Nanobody variants against a bacterial cystatin domain protein

The target is a bacterial cystatin domain protein, or possibly one domain of it.

Target sequence: MSTHMVGGWSPFHELTEENKEVFAKGIEGLVGVKYSPLVVATQVVAGQNYAFFCNAEVVSPGAQPYPAMVHMFSDLDGNVGITHIERLDY

Starting nanobody (VHH), numbered sequentially along the chain: EVQLVESGGGLVQPGGSLTLSCAASGFITSRELAAWYRQAPGKKRELVAIIDSGEYIIYMKSVKGRFTISRDNAKNSVYLQMNSLRAEDTAVYYCAAYKRHNSVRYWGQGTLVTVSS

This is the structural model for those sequences.
């Protein structure tokens, strides 16, 4: 599927360097769980929506990792924030 | 829109192997995540394994090294190969698909796996 779909979501793909920078900015300051993005899907809007498929690890001895989807939005000025986090283990 | 049907469950002895299949009657693409979950009696449903378009796979610790998830997009199918089965693997196994567009997970009705002597 083309990565140029207007208003549609891309397939999941490997993070580009730009995607890694967006993720890092969006996750900044979040504590208690380490999210490691594995693949991402994107949607062009006025800015960019991101769905990062992540491995999540609670920072706690003996905690089991779990999959999570971390949703972010980057506006046209480059401000990035988390819009939603969904656990995918239940 | 998407229906998932699991098959391949049954009774198996400890140490045995079993392959579960999940057939989709609808559309599963490389854009969707696929997963196997299980629910043992009296316990919450838990993730077993999740796979993206075929390159990135996560296994829960309890099954890593024993179970293998795979998908065949041409056949609209997802598989779970279970080896070295243990009594604690007894559960109803559910196939799930995650469609990013609307953040909805689709579930099958489950297939029972019983590991017993």
């Amino acid at each position: 599927m083309s990565t140029h779909m207007v208003g549609g979501w891309s397939p999941f793909h490997e993070l580009t360097e730009e995607n890694k920078e967006v993720f890092a900015k969006g996750i900044e300051g979040l504590v208690g769980v380490k999210y490691s993005p594995l693949v991402v899907a994107t949607q062009v809007v006025a800015g960019q929506n991101y769905a990062f498929f992540c491995n999540a690890e609670v920072v706690s001895p003996g905690a089991q990792p779990y999959p999570a989807m971390v949703h972010m939005f980057s506006d046209l000025d480059g401000n990035v924030g988390i819009t939603h986090i969904e656990r995918l283990d239940y | 829109e998407v229906q998932l049907v699991e098959s391949g469950g049954g009774l198996v002895q400890p140490g045995g192997s079993l392959t579960l299949s999940c057939a989709a009657s609808g559309f599963i693409t490389s854009r969707e995540l696929a997963a196997w979950y299980r629910q043992a009696p009296g316990k919450k449903r838990e993730l077993v394994a999740i796979i993206d378009s075929g390159e990135y796979i996560i296994y829960m610790k309890s099954v890593k090294g024993r179970f293998t998830i795979s998908r065949d997009n041409a056949k609209n199918s997802v598989y779970l190969q279970m080896n070295s089965l243990r009594a604690e693997d007894t559960a109803v196994y559910y196939c799930a698909a995650y469609k990013r567009h609307n953040s909805v997970r689709y579930w099958g009705q489950g297939t029972l796996v019983t590991v017993s002597s």

All structures and binding effects here are predicted by computation, and none is measured in the laboratory.

1. Y98T is worth a look, because it is predicted to impair binding. In the starting design, Y98 of the binder's CDR3 lies against target M69, E86 and L88 and hydrogen-bonds to E86. With threonine, the binder has no reliable modelled position on the target. The short side chain probably cannot cover the surface that the ring does. The starting design remains the running best.

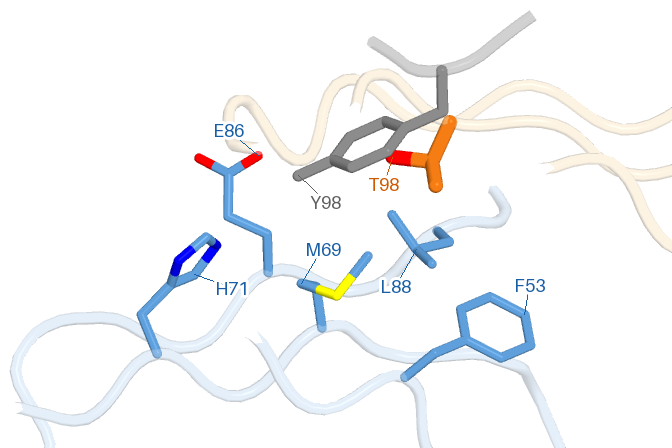
Y98T near target M69, H71, E86 and L88, with the old side chain in gray, the new one in orange and target residues in blue. These views use one predicted model apiece and draw its polar contacts as dashes; the discussion ignores those that don't recur across predictions.

2. With S53L, the binder's predicted hold on the target is about the same. Binder S53, in CDR2, only grazes target F12, and leucine finds no lasting contact. Extra hydrophobic surface seems to bring nothing when it has no partner to be buried against, and the mutation is not kept.

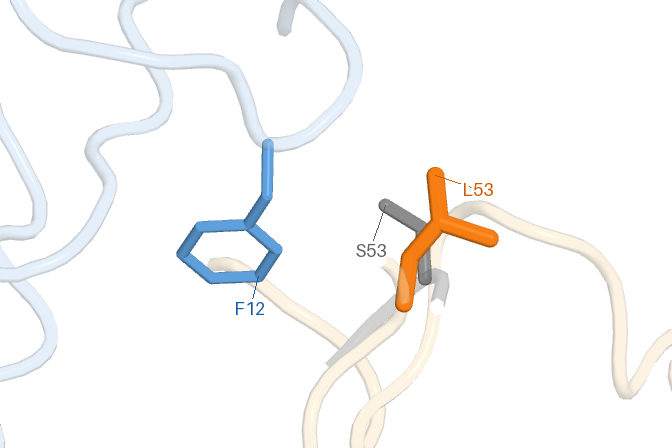
S53L beside target F12.

3. L33E is unfavorable for predicted binding. The binder's CDR1 leucine rests against target F12 and F53, whereas the glutamate variant cannot be placed with confidence. A likely reason is that a carboxylate next to phenylalanine rings gives up water and gets no polar partner in return. L33 stays.

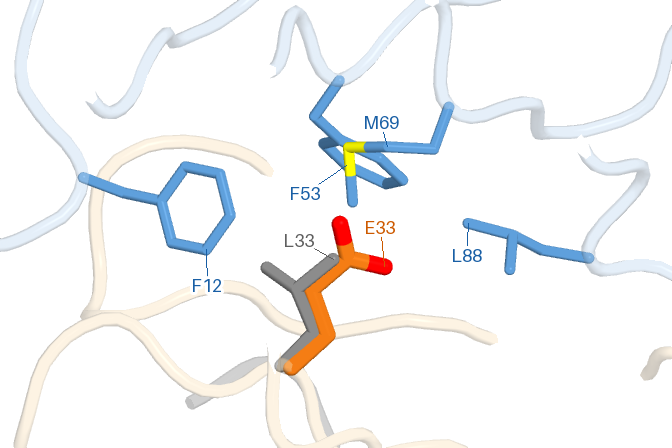
L33E, overlaid on the earlier pose, with target F12, F53, M69 and L88.

4. The pair L33A and S103R merits a look, because it weakens predicted binding. Alanine removes most of the side chain that meets target F12 and F53, while arginine adds bulk and charge at a CDR3 position that only brushes target H71 and E86. No dependable binding pose emerges. Either mutation could be responsible, and neither is kept.

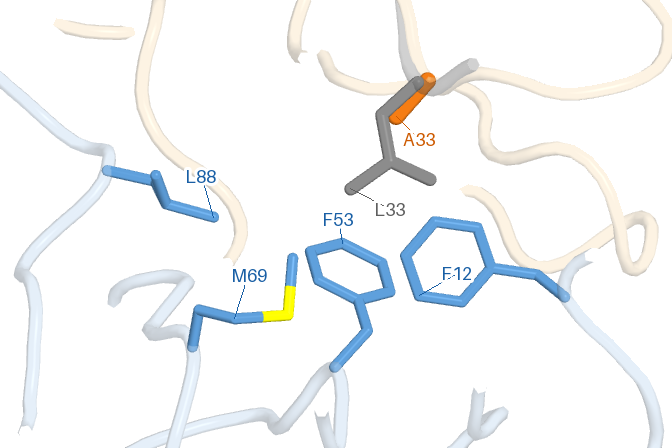
L33A, overlaid on the earlier pose, with target F12, F53, M69 and L88.

5. With Y98T and R100L together, the modelled hold is essentially unchanged. Binder T98 gives up the tyrosine's packing and hydrogen bond and hardly reaches target E86. Also in CDR3, L100 keeps the arginine's contacts with target W9 and F12, though not A51, and binder R105 gains a hydrogen bond to the backbone of target R87. Since Y98T alone does worse, R100L appears to offset its cost. The pair is not carried forward.

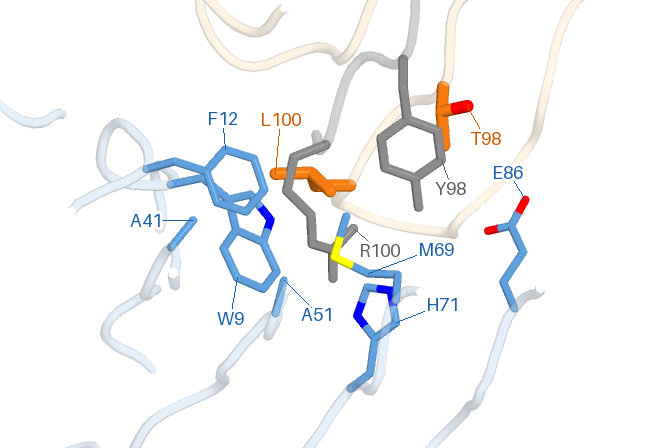
R100L and Y98T among target W9, F12, A51, M69 and E86.

6. I50Y has an unfavorable effect on computed binding. Binder I50, in CDR2, fits against a hydrophobic patch formed by target F53, P67 and L88. With tyrosine, the binder's placement becomes uncertain. The large, rigid ring and its hydroxyl may not fit the space that isoleucine fills, and the running best is unchanged.

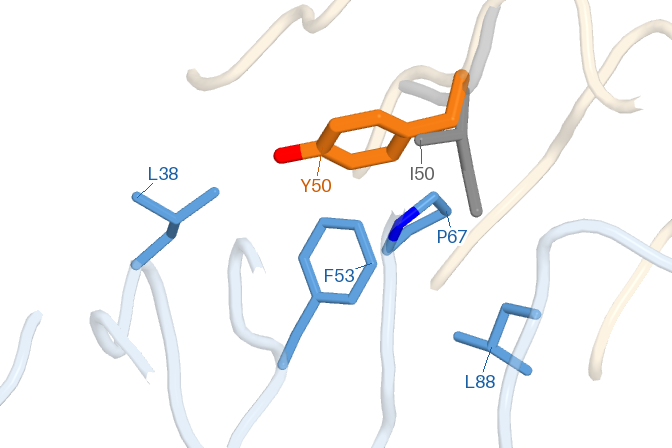
I50Y, overlaid on the earlier pose, with target L38, F53, P67 and L88.

7. I58L with Y98E is of interest, because the combination is predicted to impair binding. Binder I58, in CDR2, touches target F53 and P67, and Y98 bonds to target E86; the variant gives no trustworthy pose for comparison. Glutamate would remove the ring and bring a negative charge close to that of E86. That is a plausible cause, but the change of shape at position 58 is not tested separately. Both mutations are dropped.

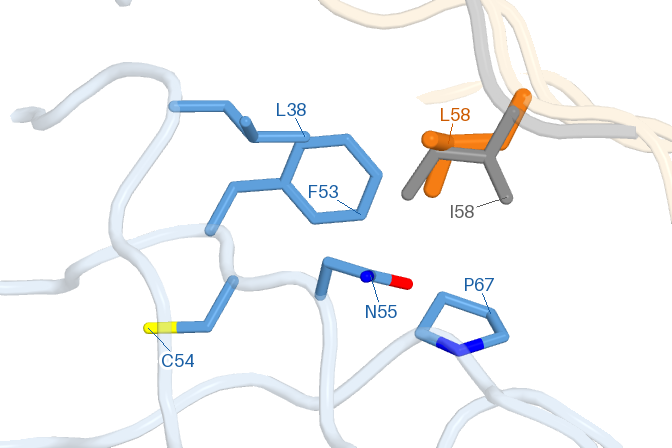
I58L, overlaid on the earlier pose, with target L38, F53 and P67.

8. With L33M, the expected hold on the target stays much as it is. Methionine preserves the nonpolar character of the leucine that meets target F12 and F53, which may be why it fares better than glutamate. The variant's pose is uncertain, however, so its contacts cannot confirm this. The running best keeps L33.

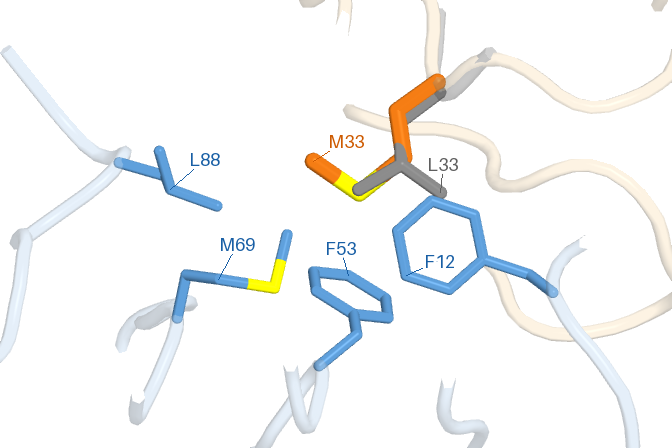
L33M near target F12, F53, M69 and L88.

9. R31Q with D52L is strongly favorable for predicted binding. In the binder's CDR1, R31 lies against target S10 and P11, while Q31 only skims P11 and F12. In CDR2, D52 sits against target V39, while L52 packs against target F12, which binder L33 no longer contacts. Replacing a carboxylate with leucine on this nonpolar surface is an appealing explanation, but no variant separates the mutations. Both are carried forward in the new running best.

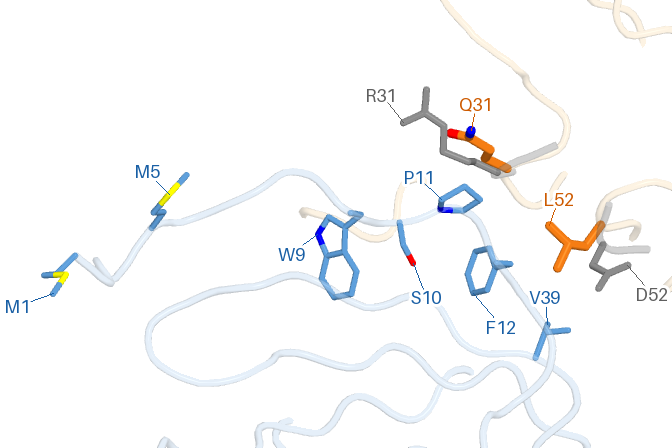
R31Q and D52L with target S10, P11, F12 and V39.

10. R105F deserves a look, because it impairs modelled binding. Binder R105, in CDR3, forms a salt bridge with target E86 and a hydrogen bond to the backbone of target Y90. Phenylalanine can make neither and settles against target F53 and L88 in a shifted pose. New packing appears elsewhere, but the binder's framework loses contacts: Y37 with target L88 and Y90, and L47 with target P67. The arginine seems to anchor the target's C-terminal end, and it stays.

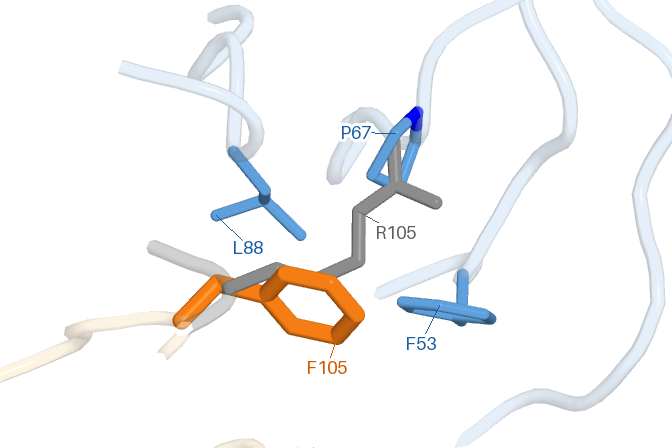
R105F, with the earlier binder overlaid on the new pose, near target F53, P67 and L88.

11. With Q31L and I50F, the predicted hold loosens. Binder L31 loses the glutamine's light touch on target P11 and F12. Binder F50 still meets target F53 and L88 but no longer P67, while binder L33 regains target F12. Taken with I50Y, this suggests that a ring suits position 50 poorly, although Q31L may share the blame. Neither mutation is kept.

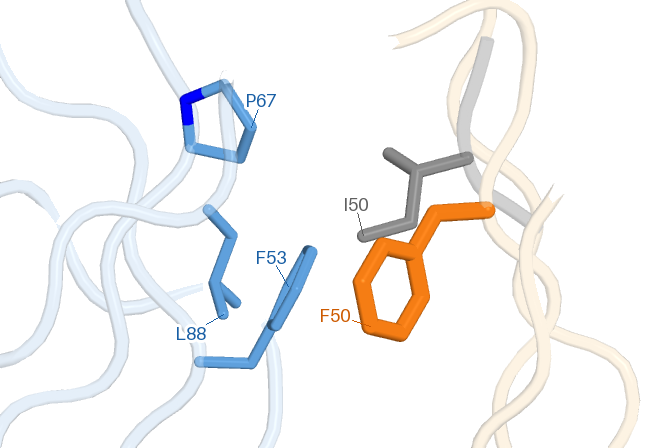
I50F against target F53, P67 and L88.

12. Q31W is predicted to be unfavorable for binding. Glutamine brushes target P11 and F12, but tryptophan makes no consistent contact, and the binder moves. Binder L33, I50 and L52 pick up packing, while binder Y37 and L47 lose their hydrogen bonds to the backbone of target L88 and D89. Those losses may account for the result, though the contacts do not show why tryptophan causes the shift. Q31 stays.

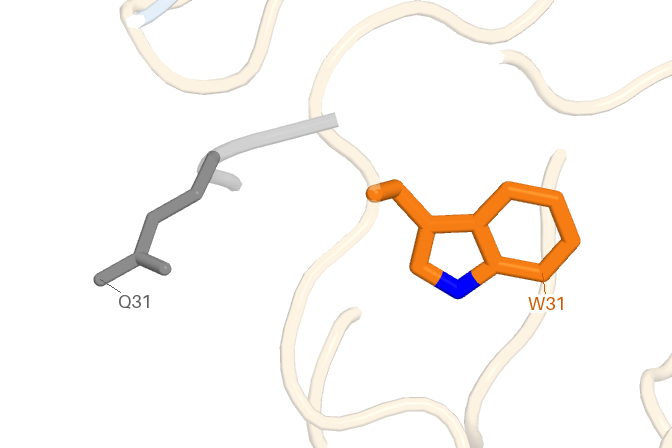
Q31W, with the earlier binder overlaid on the new pose and no target residue close enough to draw.

13. Y98F is worth noting, because it hardly moves predicted binding. In the running best, binder Y98 rests on target M69 and E86 and hydrogen-bonds to target H71. Phenylalanine lacks the hydroxyl and lies against target L88 instead. Set beside Y98T, this suggests that the aromatic ring matters more than the hydrogen bond. The running best retains Y98.

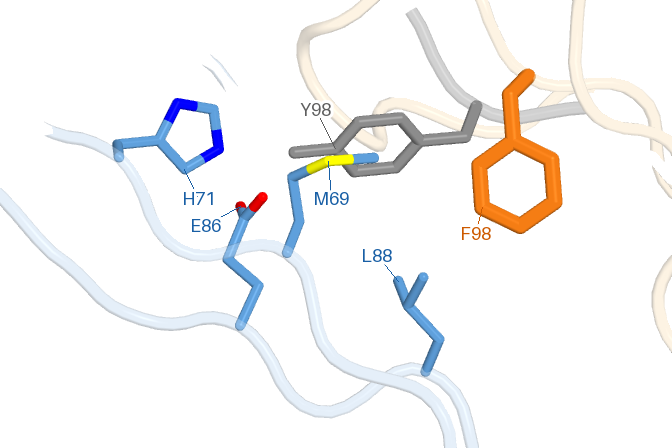
Y98F among target M69, H71, E86 and L88.

14. With R105E, the binder's computed hold on the target loosens. The salt bridge to target E86 and the bond to the Y90 backbone disappear, leaving only a slight touch on target L88. The pose shifts, binder Y37 and L47 lose their hydrogen bonds to the target backbone, and binder K44 ends up near the like charge of target R87. Repulsion from E86 may contribute, but neutral phenylalanine also does worse, so losing the arginine is probably enough. R105 is retained.

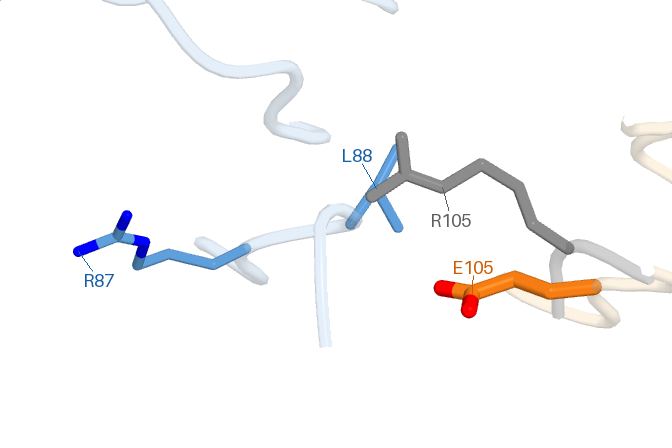
R105E, with the earlier binder overlaid on the new pose, near target R87 and L88.

15. Y56K comes out unfavorable for modelled binding. Binder Y56, in CDR2, leans on target V39, whereas lysine forms a salt bridge with target E14. The binder shifts, again losing the framework hydrogen bonds to target L88 and D89 and bringing its K44 close to target R87. The new salt bridge apparently does not repay what is lost across the interface, and the mutation is dropped.

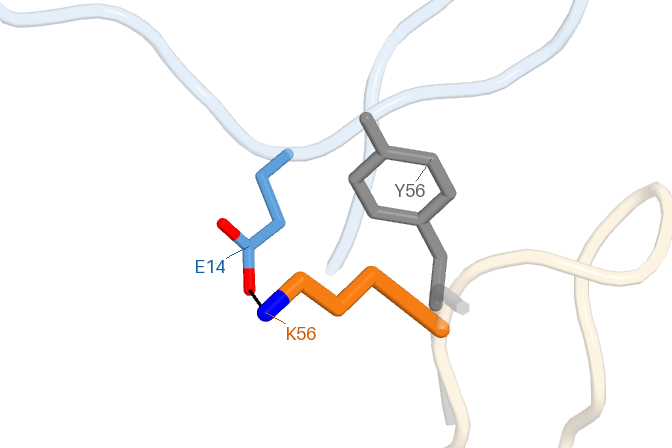
Y56K, with the earlier binder overlaid on the new pose, beside target E14.

16. I50M is worth a look, because it leaves predicted binding about where it is. Isoleucine reaches target F53, P67 and L88, and methionine keeps only L88. Binder L47 also loses target P67, and binder Y98 its hydrogen bond to target H71. The contacts do not explain why this costs so little, though a flexible chain may be easier to accommodate than a ring. I50 stays.

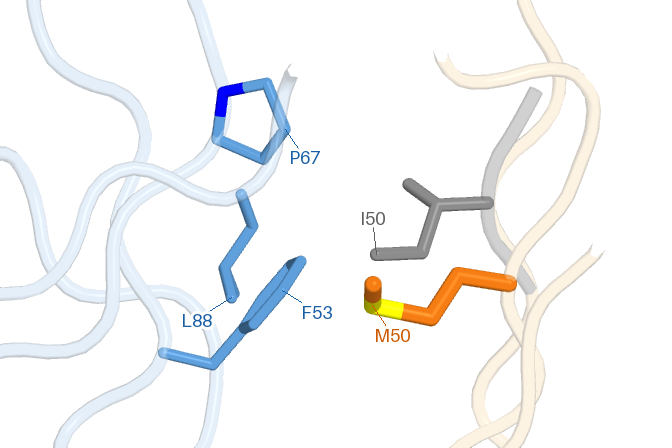
I50M near target F53, P67 and L88.

17. With S103G, the predicted hold tightens. In the running best, CDR3 residue S103 hydrogen-bonds to target H84, while glycine makes only glancing contact with target H71, H84 and E86. The contacts alone do not account for the gain. Having no side chain, glycine may let the loop take a more comfortable backbone shape. S103G joins R31Q and D52L in the running best.

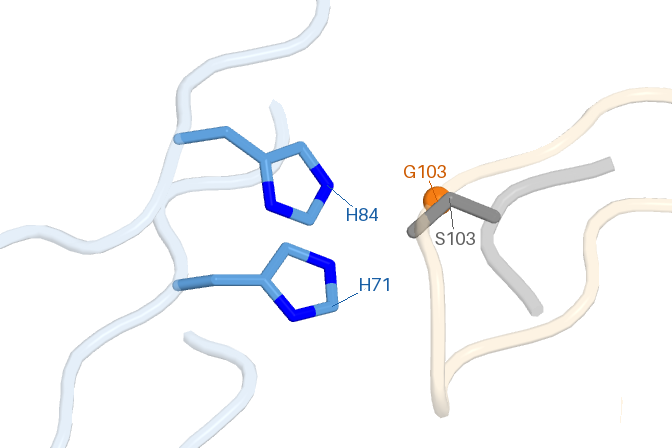
S103G beside target H71 and H84.

18. R100L is strongly favorable for computed binding. Binder R100 lies against target W9, F12, A41 and A51 and hydrogen-bonds to the backbone of target S10. Leucine keeps W9, F12 and A51 and gives up the rest. It probably fills this nonpolar site without the cost of partly burying a charge, which also fits its apparent compensation for Y98T in variant 5. The mutation is kept.

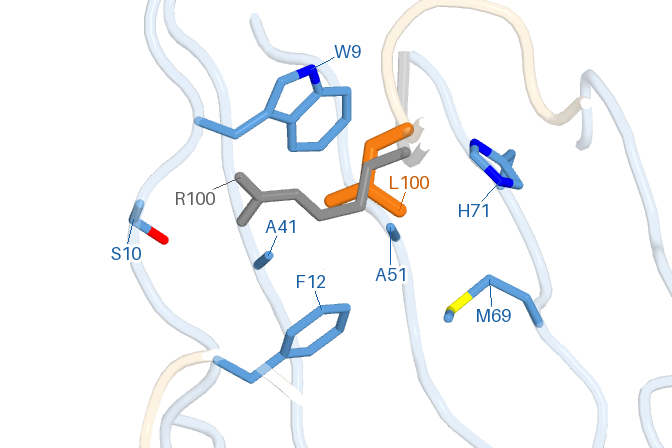
R100L among target W9, S10, F12, A41 and A51.

The best design overall carries R31Q, D52L, R100L and S103G. It is predicted to bind far better than the starting design, and its interface is modelled with confidence.

Final sequence: EVQLVESGGGLVQPGGSLTLSCAASGFITSQELAAWYRQAPGKKRELVAIILSGEYIIYMKSVKGRFTISRDNAKNSVYLQMNSLRAEDTAVYYCAAYKLHNGVRYWGQGTLVTVSS

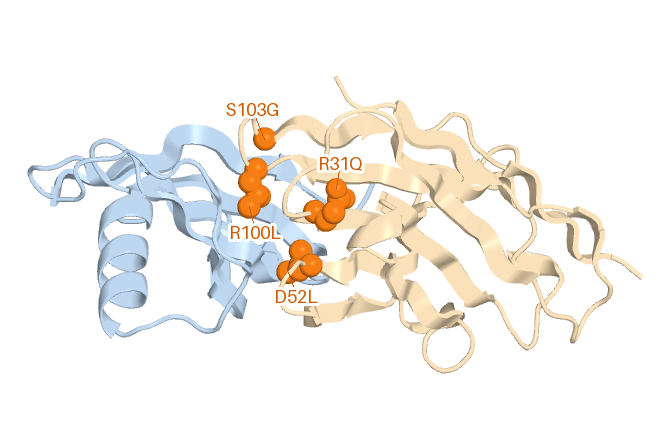
The final complex, with the target in pale blue, the binder in pale orange and the side chains that differ from the start as orange spheres.

The predictions favor a binder that covers the target's nonpolar surface with medium-sized aliphatic side chains. Binder L100 meets target W9, F12 and A51, binder L52 meets target F12 and F53, and binder L33, I50 and I58 gather around target F53. The evidence for L100 is direct, while L52 shares its credit with Q31. Methionine is tolerated at binder positions 33 and 50. Aromatic rings are favored at binder position 98, over target M69, E86 and L88, and at position 56, next to target L38 and V39. Glycine is preferred at binder position 103, where in the final model its backbone hydrogen-bonds to target H84.

At the target's C-terminal end, the predictions favor polar anchors. Binder R105 pairs with target E86 and bonds to the backbone of target R87 and Y90, while framework residues Y37 and L47 bond to the backbone of target L88 and D89. On the binder, the models argue against charge at positions 33, 56 and 100, a ring at 50, tryptophan at 31, a small side chain at 98, and replacing R105. They also disfavor new contacts that come at the price of pulling the framework away from the target's C-terminal residues.